The binder, a nanobody, covers a surface made mostly of loops, with a few strands and a stretch of helix, where acidic side chains mingle with aromatic rings and prolines. This surface belongs to a Wzt C-terminal domain-containing protein from Streptosporangiales.

Target sequence: MIGELFRENIHLSYHQIQIRPQDELGPACPRAFGNGLVALDDEEPDGATILTGIAMGQVEMTVRLAEEAPPLDLDSWEEIVDISIESTFGSLIVCGLDGDLPRNLPNLAWKGPGFYRLRVHAIGRDTDVDGTAFTPTERYAIVSWPAPCPAPDRVHKLTDVFGAEVRDRAPQAGTTWPTRKNPSGS

Starting nanobody: DVQLVESGGGLVQAGGSLRLSCAASGFTIGKADMYWGRQAPGKGREWVSDIYSAGDYIYYASSVKGRFTISRDNAKNTLYLQMNNLKPEDTALYYCVKMSPNAFEPLVSVWGQGTQVTVSS

The predicted pose of the binder on its target:
């Protein structure tokens, strides 16, 4: 499935696009957004959260599956960040916090369980910060490739104001966020 | 301290109704975005419904739309989920969550312990 682009408008809320196993949905507890765009979730080893400029509404999401790191597309995007994520069960679905699951976006863990590198791209986050969008004013892309060794976050481009403000407000290293309590006591 | 305490669960026959409550303390529920989730035994968590503080926008999962109603009583500082025409597949632990309404505090989520709903056929 190399190089094919999958595109779907997705509904999101609470400034969040989630990357989660299909059966582990719900509010996330993301780590600090030091890069201003994407963070792994705490207490959810297979989870990550992307911050959006709008509070609620539609964004355009593009996914591409790759066997290795693609060339950088610096001119098309305002923010570009690489992160590593483990997929314990071979399931990483892109979705909003609420709303029904996307129908046309592939599983990012397309080669099964293991480590993946995600290149997350964003453009348009400054358009209507905290707003509601009936049609997309923000666009996102994720490229996923298998990467057997996790690596630190790598920032390739940082140009939007929203991301600068997120970086300025991110908790410092060692700051404890409120711990989510699971309903079942896990 | 922010706390959420759910109540109103129980055993009910299919086709019956229950009203769940989520009593809030340590914050004003009318100024918060609130979320109902559920988790069936041995299953993953899923979203049920939420209500936004601004404009009272309300959303429902397709599986419950038309049967469940989210609401809140600001004087009692309590969130509700009225559940009608219950089905066995609605059997789950139901929990409420206080959500952060802005991007700069996305990690401020407080969860209740949940209340069990069991729907017998």
């Amino acid at each position: 499935m190399i190089g094919e682009l999958f595109r779907e408008n997705i509904h999101l809320s609470y400034h969040q696009i989630q990357i989660r196993p299909q059966d582990e949905l719900g509010p996330a507890c993301p780590r600090a957004f030091g890069n201003g765009l994407v963070a792994l979730d705490d207490e959810e080893p297979d989870g990550a959260t992307i911050l959006t400029g709008i509070a609620m509404g539609q964004v355009e999401m593009t996914v591409r599956l790759a066997e290795e790191a693609p060339p950088l597309d610096l001119d098309s995007w305002e923010e570009i960040v690489d992160i590593s994520i483990e997929s314990t069960f071979g399931s990483l679905i892109v979705c909003g916090l609420d709303g029904d699951l996307p129908r046309n976006l592939p599983n990012l863990a397309w080669k099964g369980p293991g480590f993946y590198r995600l290149r997350v791209h964003a453009i348009g986050r400054d358009t209507d910060v905290d707003g509601t969008a009936f049609t997309p004013t923000e666009r996102y892309a994720i490229v996923s490739w298998p990467a057997p060794c996790p690596a630190p976050d790598r920032v390739h481009k940082l140009t939007d104001v929203f991301g600068a403000e997120v970086r300025d407000r991110a908790p410092q290293a060692g700051t404890t966020w409120p711990t989510r309590k699971n309903p079942s006591g896990s | 301290d922010v706390q959420l305490v759910e109540s109103g669960g129980g055993l009910v026959q299919a086709g019956g109704s229950l009203r769940l409550s989520c009593a809030a303390s340590g914050f004003t529920i009318g100024k918060a975005d609130m979320y109902w989730g559920r988790q069936a035994p041995g299953k993953g968590r899923e979203w049920v419904s939420d209500i936004y503080s601004a404009g009272d926008y309300i959303y429902y999962a397709s599986s419950v739309k038309g049967r469940f109603t989210i609401s809140r009583d600001n004087a009692k500082n309590t969130l509700y989920l009225q559940m009608n025409n219950l089905k066995p597949e609605d059997t789950a632990l139901y929990y409420c969550v206080k959500m952060s309404p802005n991007a700069f505090e996305p990690l401020v989520s407080v969860w209740g312990q949940g209340t069990q709903v069991t729907v017998s056929s």

All structures and binding outcomes here are computational predictions, not measurements. Numbering is sequential along each chain, and residues are the binder's unless marked as the target's. Each candidate makes one swap in the running best, initially the starting nanobody.

## Valine at 99

Met99, in the CDR3 loop, rests against target Tyr14 and Pro27. Is valine in place of Met99 likely to make the binder stickier?

Result: No, likely far less sticky. The model finds no reliable placement, perhaps because short, branched valine cannot reach both rings.

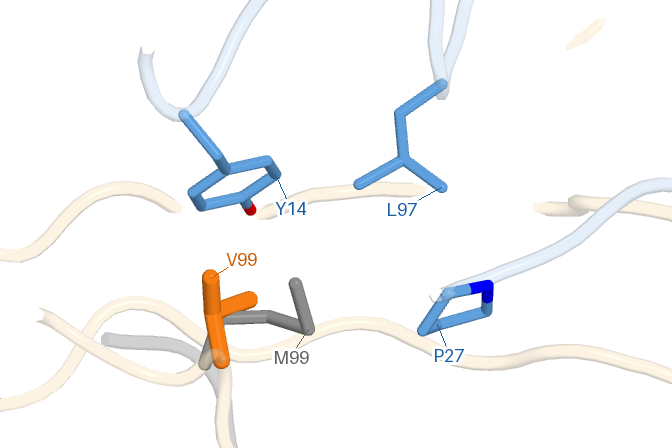
Valine (orange) in place of Met99 (gray), laid onto the earlier pose, with target Tyr14, Pro27 and Leu97 (blue). Throughout, dashed lines are the polar contacts of just the one model drawn; the text counts only contacts that most of the models share.

## Glycine at 102

Asn102 in CDR3 has no lasting contact with the target. Is glycine in place of Asn102 worth pursuing?

Result: Not for binding, which is predicted to stay about the same. Glycine makes no lasting contact either, suggesting that this side chain contributes little.

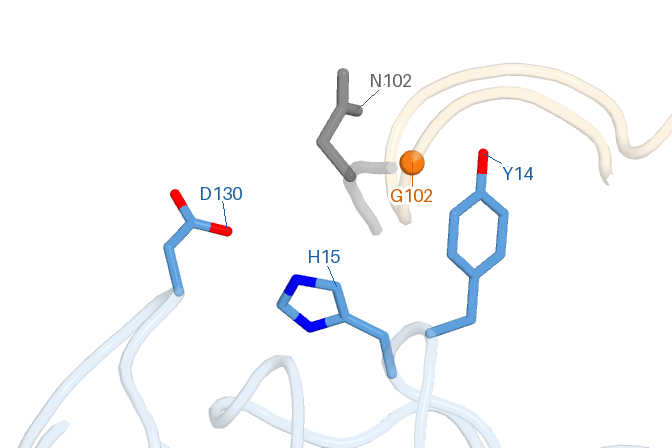
Glycine in place of Asn102, with target Tyr14, His15 and Asp130.

## Tyrosine at 99

Is binding diminished with tyrosine in place of Met99, beside target Tyr14 and Pro27?

Result: Yes, predicted binding falls sharply, and no convincing complex forms. Since smaller and bulkier replacements both fail, methionine's slim, flexible shape probably matters.

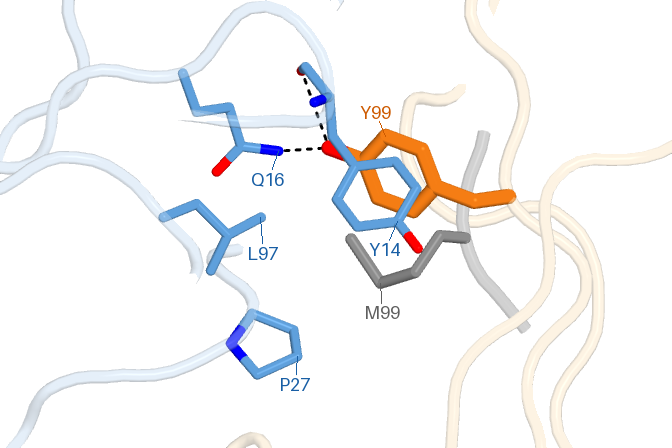
Tyrosine in place of Met99, with target Tyr14, Gln16 and Pro27.

## Lysine at 104

Phe104 in CDR3 lies against the target's helical Phe162, Glu165, Val166 and Arg169. Is lysine in place of Phe104 likely to make the binder stickier?

Result: No, likely about unchanged. Lysine still touches target Phe162 and forms a salt bridge with target Asp130. That may offset the lost packing and the positive charge of nearby target Arg169.

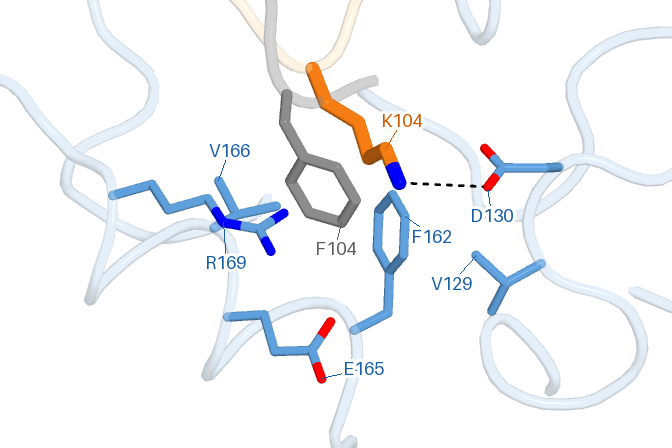
Lysine in place of Phe104, with target Asp130, Phe162 and Arg169.

## Glycine at 101

Pro101 in CDR3 only grazes target His15. Is glycine in place of Pro101 worth pursuing?

Result: Yes, it is predicted to bind better and becomes the running best. Glycine merely brushes target Tyr14, but Asp33 and the Met99 backbone gain hydrogen bonds to that tyrosine. Removing proline's rigid ring may let the loop settle.

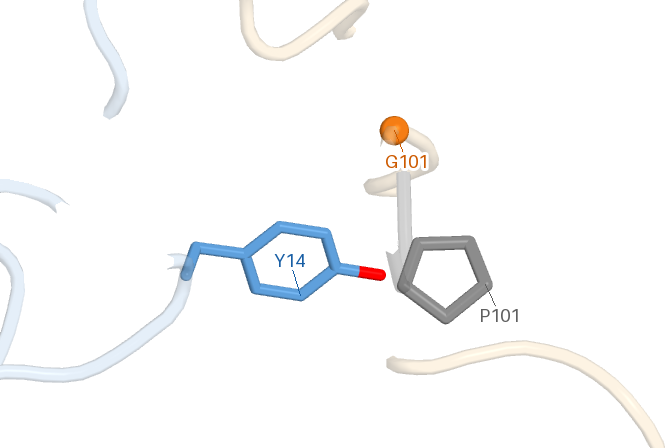
Glycine in place of Pro101, with target Tyr14 and the old binder laid onto the new pose.

## Leucine at 103

Ala103 in CDR3 sits against target His15 and Phe162. Is binding diminished with leucine in place of Ala103?

Result: Yes, in the prediction. Leucine also reaches target Leu51, but the binder shifts, breaking the links from Asp33 to target Tyr14 and from Arg45 to target Glu24. In this design, the bulk seems to cost more than it earns.

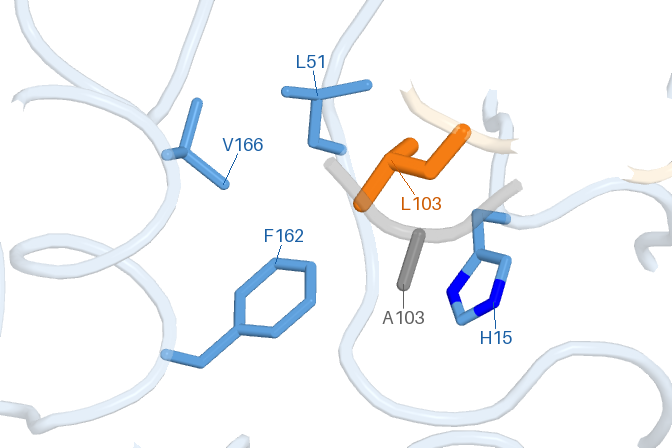
Leucine in place of Ala103, with target His15, Leu51 and Phe162.

## Isoleucine at 50

Asp50 in CDR2 presses against target Asp98, bringing like charges together. Is isoleucine in place of Asp50 likely to make the binder stickier?

Result: No, likely far less sticky, with no dependable placement on the target. Despite the apparent repulsion, this spot may need a polar group.

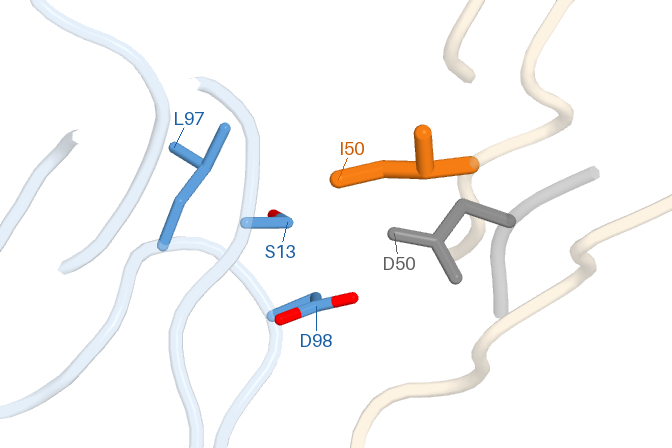
Isoleucine in place of Asp50, with target Ser13, Leu97 and Asp98.

## Isoleucine at 108

Val108 in CDR3 skims target Pro178. Is isoleucine in place of Val108 worth pursuing?

Result: Not for binding, which is computed to be much the same. The contact stays marginal, so the extra carbon apparently adds little.

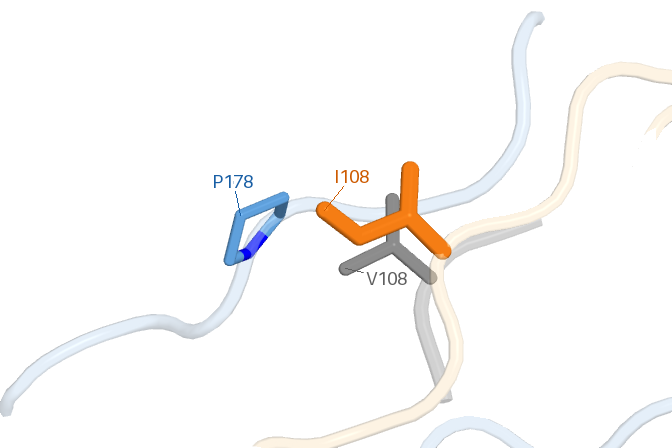
Isoleucine in place of Val108, with target Pro178.

## Phenylalanine at 35

Tyr35 in CDR1 leans on target Pro27 and Leu97. Is binding diminished with phenylalanine in place of Tyr35?

Result: Yes, modelled binding weakens. The ring loses steady contact, and Arg45 loses hydrogen bonds to the backbone of target Asp23 and Glu24. Tyrosine's hydroxyl may help position the ring.

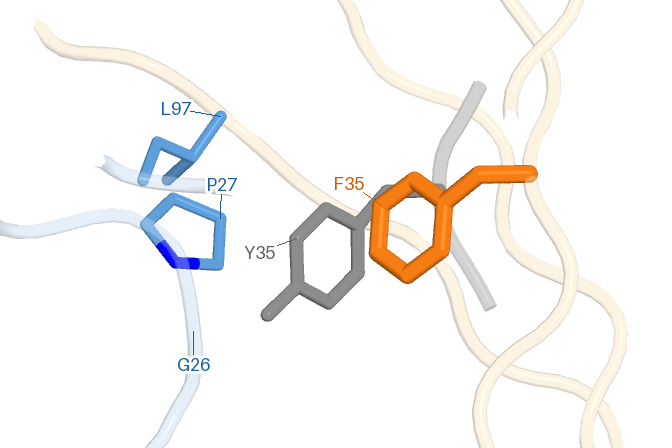
Phenylalanine in place of Tyr35, with target Gly26, Pro27 and Leu97.

## Histidine at 59

Tyr59 in CDR2 covers target His11 and Met56. Is histidine in place of Tyr59 likely to make the binder stickier?

Result: No, likely far less sticky. The binder's placement becomes uncertain, possibly because a smaller, more polar ring covers this patch poorly.

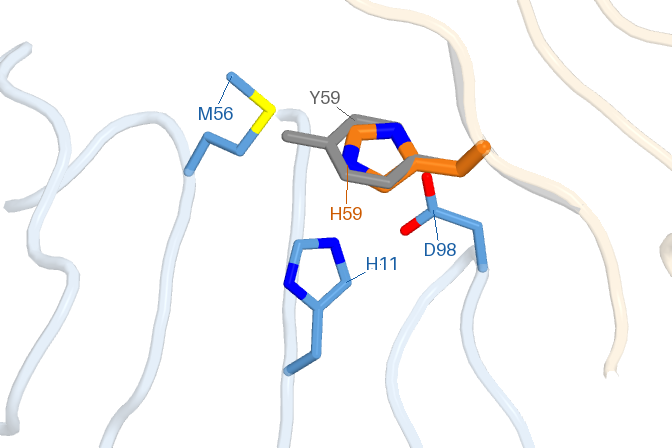
Histidine in place of Tyr59, laid onto the earlier pose, with target His11, Met56 and Asp98.

## Isoleucine at 100

Ser100 in CDR3 lightly touches target Tyr14. Is isoleucine in place of Ser100 worth pursuing?

Result: No, it is predicted to bind far worse, without a trustworthy pose. Serine's faint contact does not explain this, though a branched side chain might distort the loop.

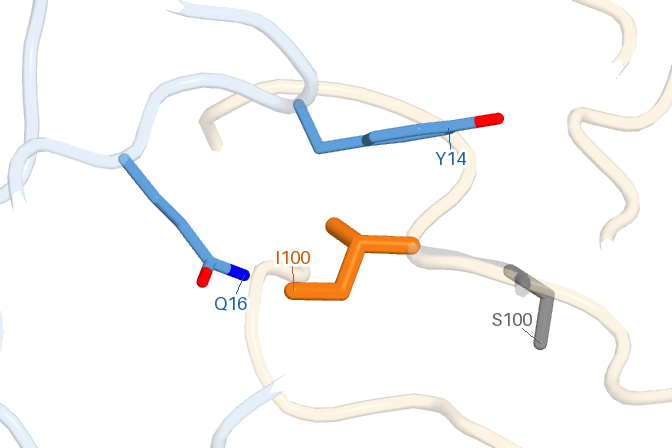
Isoleucine in place of Ser100, with target Tyr14 and Gln16.

## Histidine at 52

Tyr52 in CDR2 hydrogen-bonds to target Ser13 and Asp98 and rests on target Ser13 and Tyr14. Is binding diminished with histidine in place of Tyr52?

Result: No, predicted binding is enhanced, and His52 joins Gly101 in the running best. Histidine keeps both hydrogen bonds and touches target Tyr14 and Met56. Target Tyr14 now hydrogen-bonds to Asp50 instead of Asp33 and Met99. The smaller ring may allow a snugger fit.

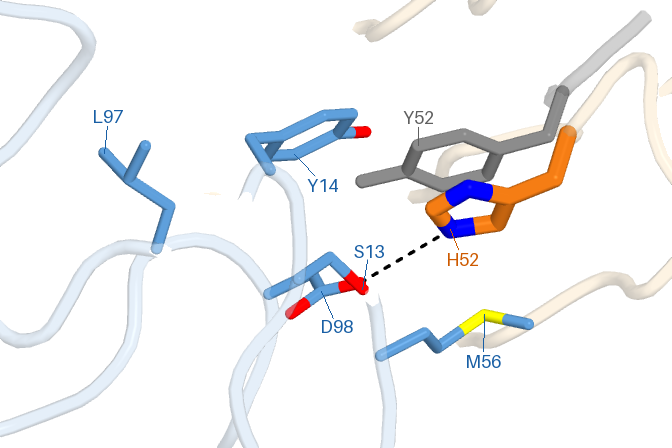
Histidine in place of Tyr52, with target Ser13, Tyr14, Met56 and Asp98.

## Methionine at 109

Ser109 in CDR3 hardly reaches target Pro27. Is methionine in place of Ser109 likely to make the binder stickier?

Result: No, likely far less sticky. Methionine meets target Pro27 and Arg180, but the binder moves, parting Tyr35 from that proline. The longer side chain probably acts as a wedge.

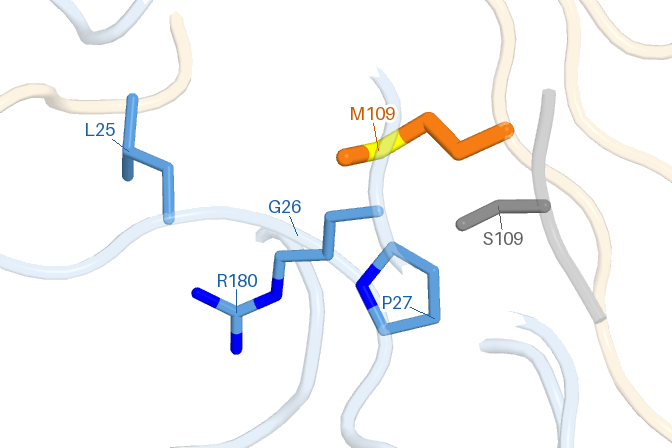
Methionine in place of Ser109, with target Leu25, Pro27 and Arg180.

## Alanine at 50

Asp50 hydrogen-bonds to target Tyr14 and still abuts target Asp98. Is alanine in place of Asp50 worth pursuing?

Result: No, it is expected to bind far worse. Alanine scarcely reaches target Asp98, and the binder shifts. As with isoleucine, losing the polar group seems to outweigh any relief from repulsion.

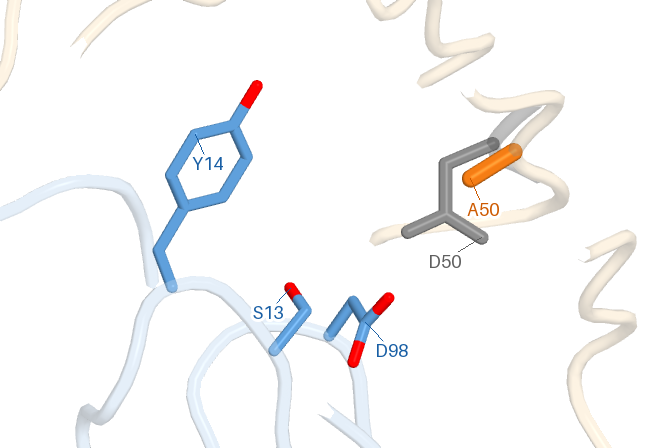
Alanine in place of Asp50, with target Ser13, Tyr14 and Asp98.

## Leucine at 103, with His52

Ala103 still touches target His15 and Phe162. With His52 present, is binding diminished by leucine in place of Ala103?

Result: No, predicted binding is about level, so alanine stays. Leucine again reaches target Leu51, while Phe104 loses touch with target Phe162, perhaps an even trade. This swap's cost appears to depend on position 52.

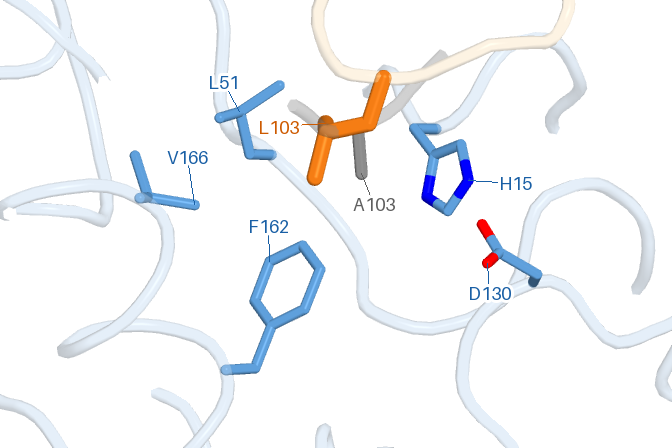
Leucine in place of Ala103, with target His15, Leu51, Asp130 and Phe162.

## What this target wants

The best design overall has glycine in place of Pro101 and histidine in place of Tyr52. It is predicted to bind far better than the start, with moderate confidence in the modelled interface.

Final sequence: DVQLVESGGGLVQAGGSLRLSCAASGFTIGKADMYWGRQAPGKGREWVSDIHSAGDYIYYASSVKGRFTISRDNAKNTLYLQMNNLKPEDTALYYCVKMSGNAFEPLVSVWGQGTQVTVSS

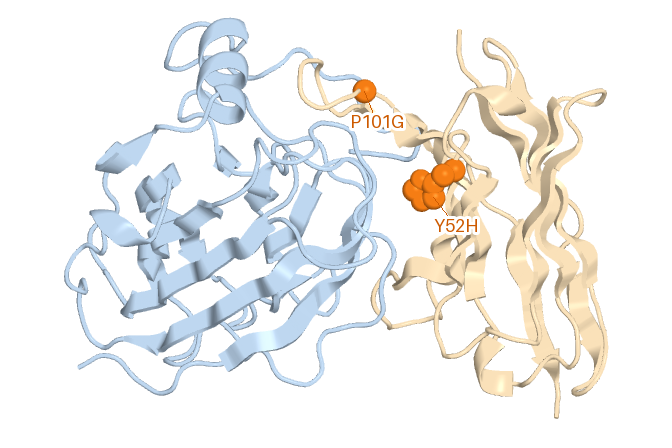
The final complex, target pale blue and binder pale orange, with the changed residues Gly101 and His52 as orange spheres.

The predictions favor slender Met99 and hydroxyl-bearing Tyr35 against target Pro27, and Tyr59's large ring over target His11 and Met56. Around target Ser13, Tyr14 and Asp98, they favor compact hydrogen-bonding partners, Asp50 and His52. In CDR3 they prefer small Ser100 and flexible Gly101, while tolerating the swaps tried at 102, 104 and 108.

They argue against making position 50 nonpolar merely to remove a like charge, and against bulk at 100 or 109. Leucine at 103 is neutral at best: an added contact is unlikely to help if it dislodges others.